# Design review: a nanobody against a Bacteroidota thiol-disulfide isomerase

The starting design is a nanobody (VHH) that rests all three CDRs on a thiol-disulfide isomerase from Bacteroidota. All structures and binding effects here are model predictions, and experiments could show something different.

Target sequence, possibly a single domain: MKKIIFSTVLLFSLAMAHGQTVFQQAQNEAKQTHKLILLSFSGSDWCVPCIRMHKSFFENPEFKKTADSLLVLVNADFPRNRKNQLDGNIKKQNEALADKYNPQGAFPYTLLLDENGTPLKIWSGMPDEAVEDWIKEIVTVYDKKYRNE

Starting nanobody: QLQLQESGPGLVKPSETLSLTCTVSGGSVSDDDYLWGWIRQPPGKGLEWIGDIFYFGSPYYNPSLENRVTISVDTSKNQFSLKLSSVTAADTAVYYCARLLLSFRSGGKISVRGQGTLVTVSS

The predicted pose of the binder on its target:
Amino acid sequence: MKKIIFSTVLLFSLAMAHGQTVFQQAQNEAKQTHKLILLSFSGSDWCVPCIRMHKSFFENPEFKKTADSLLVLVNADFPRNRKNQLDGNIKKQNEALADKYNPQGAFPYTLLLDENGTPLKIWSGMPDEAVEDWIKEIVTVYDKKYRNE
Amino acid sequence: QLQLQESGPGLVKPSETLSLTCTVSGGSVSDDDYLWGWIRQPPGKGLEWIGDIFYFGSPYYNPSLENRVTISVDTSKNQFSLKLSSVTAADTAVYYCARLLLSFRSGGKISVRGQGTLVTVSS
């Protein structure tokens, strides 16, 4: 009885582990490595301000250095071009993230989260500060969570 | 103050193409921060999103209509348009053009809506 239930639960647990969402994997990595999660919502092939943010902020070399050290990046993308459509499972995961974190449906929309998925900072739209100041904000939030507590 | 105005024939014969134009005034259709869309309300029913587009292209359509719908933009006239082919009586509705907020969901949030124009499909 318990062994049959355990085997069924184990099989479901293994299937759930192999089917872990991208965000769940990010949470595990953030916990293990003492990082924050940077969750971004974008329309990579249609959203002009998202494309500008990618080029001006996410591709910035100093941001990449900061991200390598302090962040786990999760991009919830919503492409429109048929040739760029995501796998159905990934699409559903991105929709579920938007239901939870971006119910207004804003683009671009960027959140800095702790390892439990708790929002620490939110940017709606492209940040209106320079990328250097944006990076400083990220580092300040990180230091408050992991270095000054 | 941005305004939207629908124009086009109020009567369309079955099997023909419904064609509407939306004129944008008090602002520009060439705005990266918004989508330009069409919605309709059949008699006694709720609003139905038809589709939307950026001013430079990249249309997205309601799957139930996508084989019959074309949305386009004419930036030189500050206008966008709807064509719905092969119409039937079921396409009789009040048609609205709208400026929509950028959204991951089809039929996003309406920022500004036109007055609406009744289009009747009838012999």

Residues are numbered sequentially along each chain, without an antibody numbering scheme. In the binder's CDR1, D32 touches target V48 and forms a salt bridge with target R52, while L35 lies against target R80. In CDR2, D52 and Y60 also engage target R80, and F54 and F56 cover target W46 and V48, respectively. CDR3 sets L102 and F104 against a largely hydrophobic surface around target F107, with binder R105 pairing with target D99 and binder K109 hydrogen bonding to target Q104.

Each round mutates the reference, meaning the best design so far.

## The surface around target R80 and F107

Round 1 changes L to W at position 35, where the leucine leans on target R80. The mutation is predicted to destabilize the complex. No reliable pose emerges, so crowding by the larger indole is only a possible explanation.

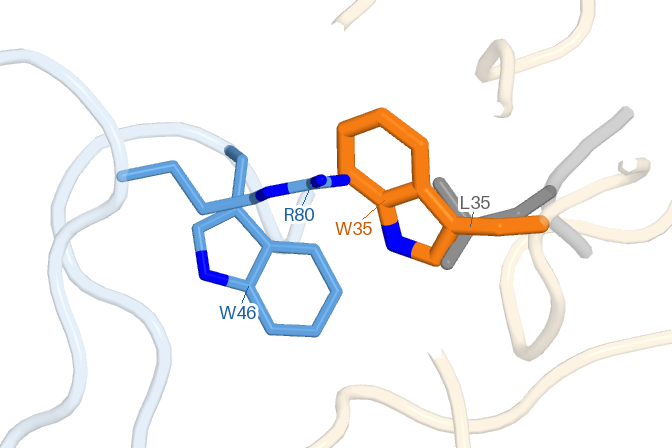
L to W at position 35 near target W46 and R80, with the old side chain gray, the new one orange and target residues blue. In every panel, a dashed line is a polar contact in that particular model; the text counts only contacts that most of the models share.

Round 2 substitutes L to A at position 102, whose leucine contacts target W46, P49 and F107. Predicted binding is reduced. The variant's placement is uncertain, but a lone methyl group probably covers too little of this hydrophobic patch.

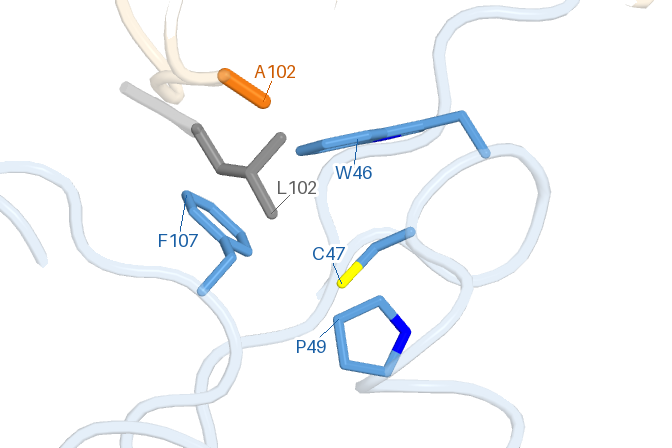
L to A at position 102, with target W46, C47, P49 and F107.

Next door, round 3 makes S to L at position 103. The serine only grazes target W46, R80, G105 and F107. This variant is predicted to bind more weakly. It has no dependable pose to inspect, though the result suggests that sparse contact need not mean room for a larger side chain.

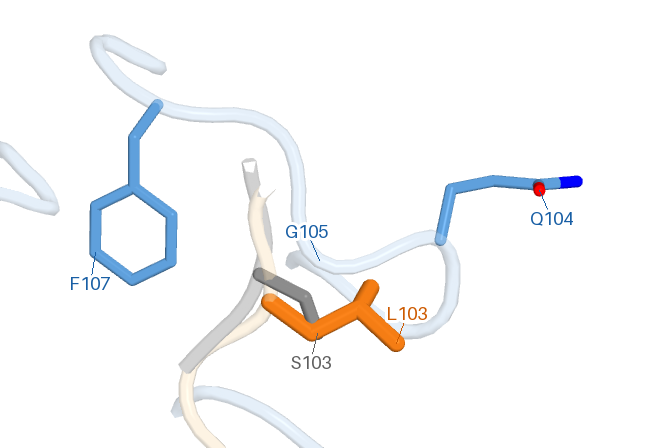
S to L at position 103, beside target Q104, G105 and F107.

## Charged residues across the interface

Round 4 combines D to E at position 32 with R to H at position 105. The aspartate contacts target V48 and R52, and the arginine forms a salt bridge with target D99. The predicted effect is negative, and the binding geometry is unresolved. A longer acid could misalign one ion pair and a mostly neutral histidine could lose the other, but their effects cannot be separated.

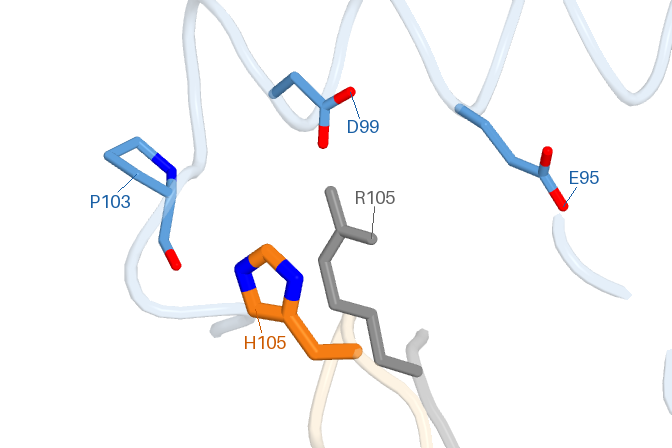
R to H at position 105, with the variant overlaid on the earlier pose near target E95, D99 and P103.

Round 5 pairs D to K at position 33 with Y to R at position 60. The aspartate brushes target P49, while the tyrosine lies against target R80. Together the mutations are predicted to diminish binding, so the starting design remains the reference. No trustworthy pose shows which matters more, although both add positive charge facing a site that already carries target R52 and R80.

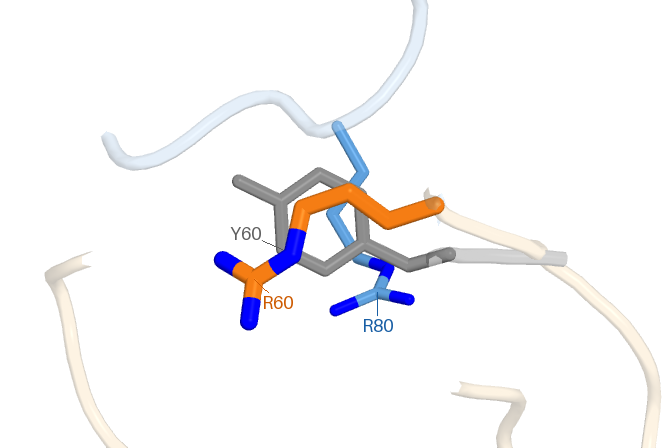
Y to R at position 60, with target R80.

## CDR2 at target W46

Round 6 changes F to Y at position 54, where the ring rests on target W46. The mutation is predicted to stabilize the complex, and this variant becomes the reference. Binder Y54 hydrogen bonds to the backbone of target W46 and V48 and sits against V48. Elsewhere, binder S103 gains a hydrogen bond to the backbone of target G105, while binder L35 loses contact with target R80. The hydroxyl likely helps by satisfying backbone polar groups while preserving an aromatic surface.

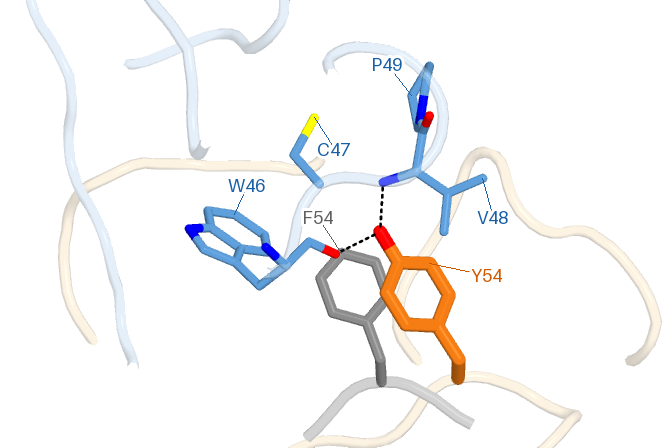
F to Y at position 54, with target W46, C47, V48 and P49.

## CDR3 at target F78 and G105

Round 7 makes F to I at position 104. The phenylalanine contacts target F78, A98, G105 and F107, and its backbone hydrogen bonds to that of G105. Predicted binding is essentially unchanged, and the reference stays. Isoleucine keeps everything except the contact with target A98, suggesting that an aromatic ring is dispensable here.

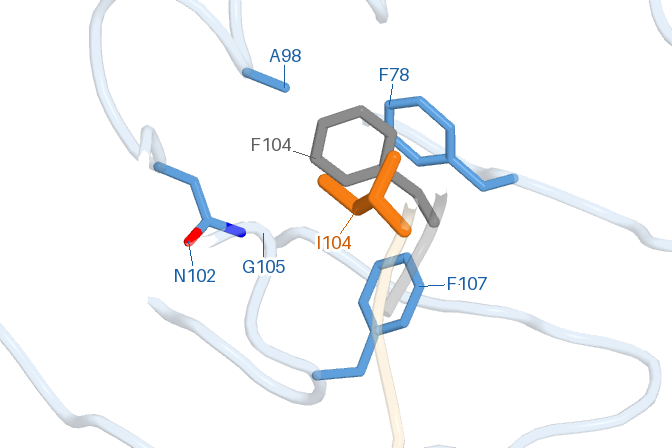
F to I at position 104, among target F78, A98, G105 and F107.

Round 8 replaces the same ring, on the same hydrophobic patch, with F to R at position 104. The predicted effect is about neutral, so phenylalanine is retained. Arginine preserves the contacts and adds salt bridges to target E95 and D99. The cost of desolvating its charge and ordering its long side chain may cancel that gain.

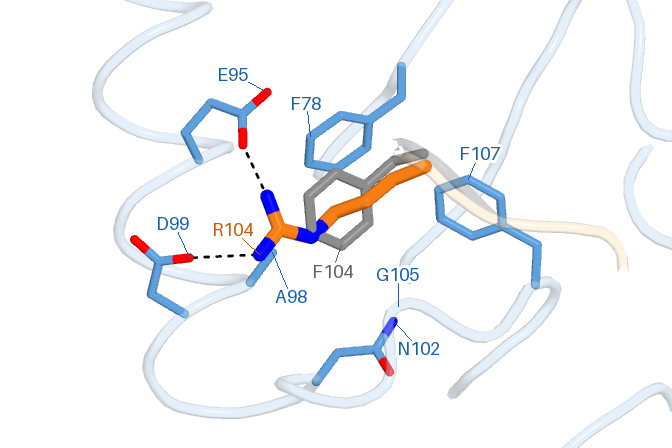
F to R at position 104, with target F78, E95, D99 and F107.

Round 9 tries F to L at position 104, again replacing the ring beside target F78 and F107. This mutation is predicted to diminish binding and is dropped. Leucine keeps the same partners and backbone hydrogen bond, so the contacts do not explain the loss. Since isoleucine is tolerated, detailed shape may matter.

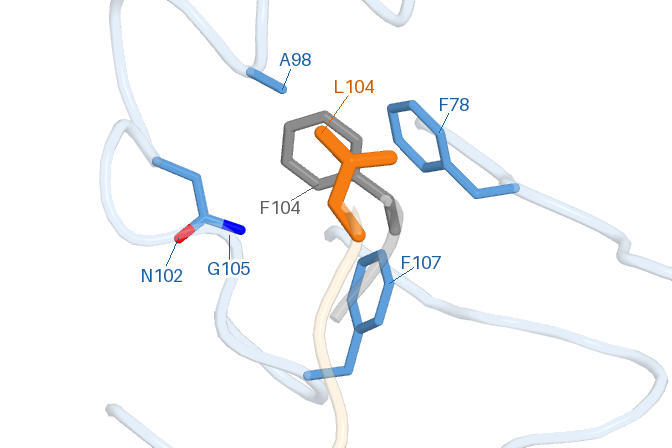
F to L at position 104, facing target F78, A98, G105 and F107.

Round 10 introduces S to R at position 103, where serine now hydrogen bonds to the backbone of target G105. The variant is predicted to bind more weakly than the reference. Arginine loses that bond and makes only glancing contact with target W46, G105 and F107. Together with the earlier leucine result at 103, this suggests a preference for a small residue.

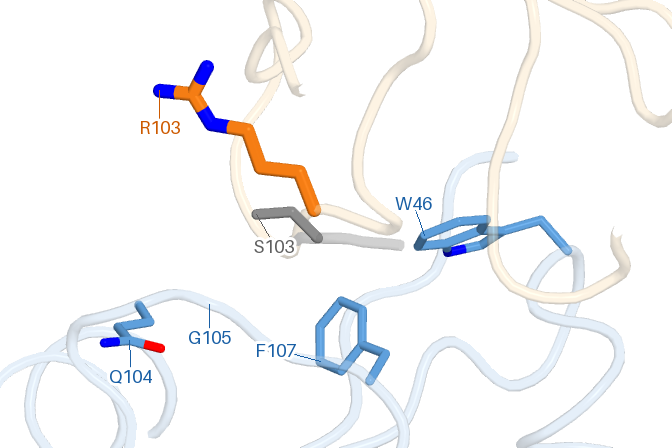
S to R at position 103, near target W46, Q104, G105 and F107.

## CDR1 and CDR2 around target V48

Round 11 changes F to H at position 56, whose ring covers target V48. Predicted binding is reduced. Histidine still touches V48, and contacts appear between binder D32 and target P49 and between binder L102 and target F107. However, L102 leaves target P49, and binder Y54 and S103 lose their hydrogen bonds to target W46 and G105, respectively. The smaller, more polar ring may suit valine less well and shift the whole binder.

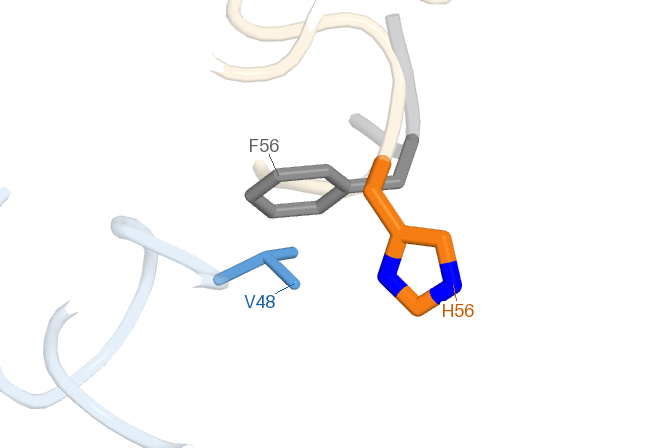
F to H at position 56 beside target V48, with the old binder overlaid on the new pose.

Round 12 makes D to L at position 32, where aspartate touches target V48 and pairs with target R52. The predicted effect is negative, and aspartate stays. Leucine maintains the V48 contact but cannot form the salt bridge, which probably accounts for the loss.

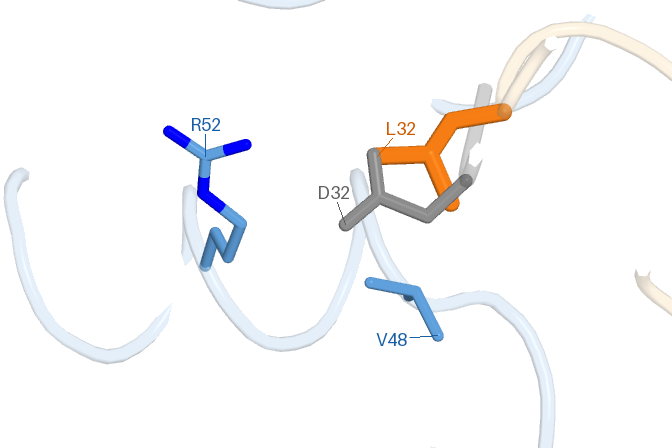
D to L at position 32, with target V48 and R52.

Round 13 substitutes D to S at position 31, a CDR1 site with no persistent target contact. The variant is predicted to bind more tightly and becomes the reference. Serine has no lasting partner either, so direct contacts offer no explanation. Removing one of three consecutive aspartates might ease repulsion within the loop.

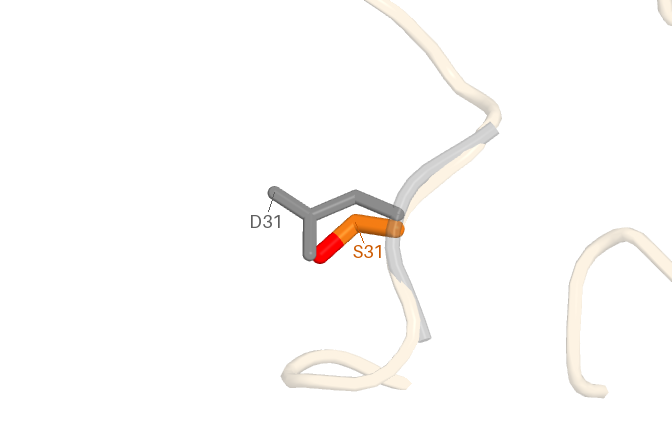
D to S at position 31, with no target residue near enough to draw.

## CDR3 along target P49, F107 and Q104

Round 14 changes L to P at position 102. In the reference, this leucine contacts target W46 and P49 and shares a backbone hydrogen bond with target F107. The mutation is predicted to boost binding and is carried forward. Proline nestles against target W46, C47, P49 and F107 without that backbone bond. Hydrogen bonds from binder Y54 to target W46 and binder K109 to target Q104 also disappear. Its ring may compensate by stiffening CDR3 and supplying a compact nonpolar surface that alanine lacks.

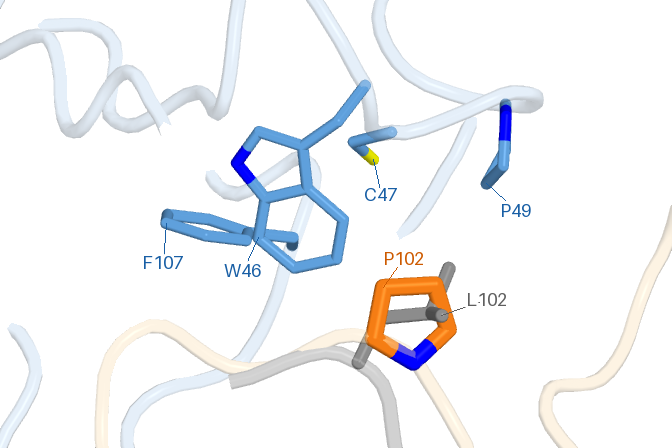
L to P at position 102, against target W46, C47, P49 and F107.

Round 15 combines F to I at position 104 with K to G at position 109. The phenylalanine contacts target F78, A98, G105 and F107, while the lysine now only skims target Q104. Predicted binding is improved, and both mutations are kept. Binder I104 gives up target A98 but restores the backbone hydrogen bond to target G105, absent in the preceding reference. Binder G109 has no stable partner. Binder R105 gains a hydrogen bond to the backbone of target P103, and binder Y54 loses its contact with target W46. CDR3 may settle differently, but neither mutation can take the credit alone, since isoleucine was neutral in an earlier background and glycine is untested by itself.

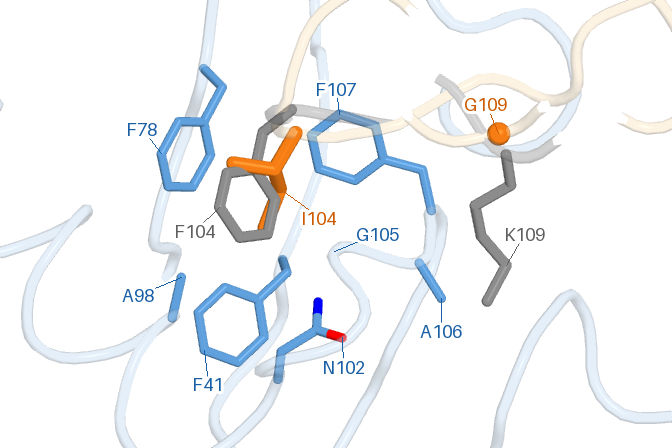
F to I at position 104 and K to G at position 109, with target residues including F78, A98, G105 and F107.

## The whole interface

The best design carries S31, Y54, P102, I104 and G109. It is predicted to bind far more tightly than the starting nanobody, and its interface is modelled with confidence.

Final nanobody: QLQLQESGPGLVKPSETLSLTCTVSGGSVSSDDYLWGWIRQPPGKGLEWIGDIYYFGSPYYNPSLENRVTISVDTSKNQFSLKLSSVTAADTAVYYCARLLPSIRSGGGISVRGQGTLVTVSS

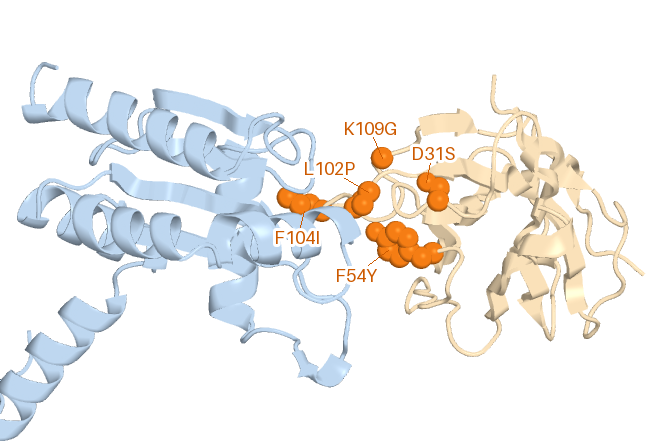
The final complex, with the target pale blue, the binder pale orange and side chains that differ from the start as orange spheres.

The predictions favor a binder that combines compact hydrophobic packing with hydrogen bonds to the target's backbone. In CDR3, that means proline at 102 against target W46, C47, P49 and F107, a small serine at 103 bonding to target G105, and isoleucine at 104 by target F78, accompanied by glycine at 109. Phenylalanine and arginine at 104 perform comparably to isoleucine in the earlier background. In CDR2, they favor tyrosine at 54 and phenylalanine at 56, both on target V48.

Around this core, the modelled interface meets target arginines with acids: binder D32 and D33 pair with target R52, and binder D52 pairs with target R80, against which binder Y60 also rests. Binder L35 ends up against target W46, and binder R105 bonds to the backbone of target P103.

The predictions argue against tryptophan at binder position 35, alanine at 102, bulky residues at 103, histidine at 56 and leucine at 32 or 104. They also disfavor binder E32 with H105, and K33 with R60, though those mutations are assessed only as pairs.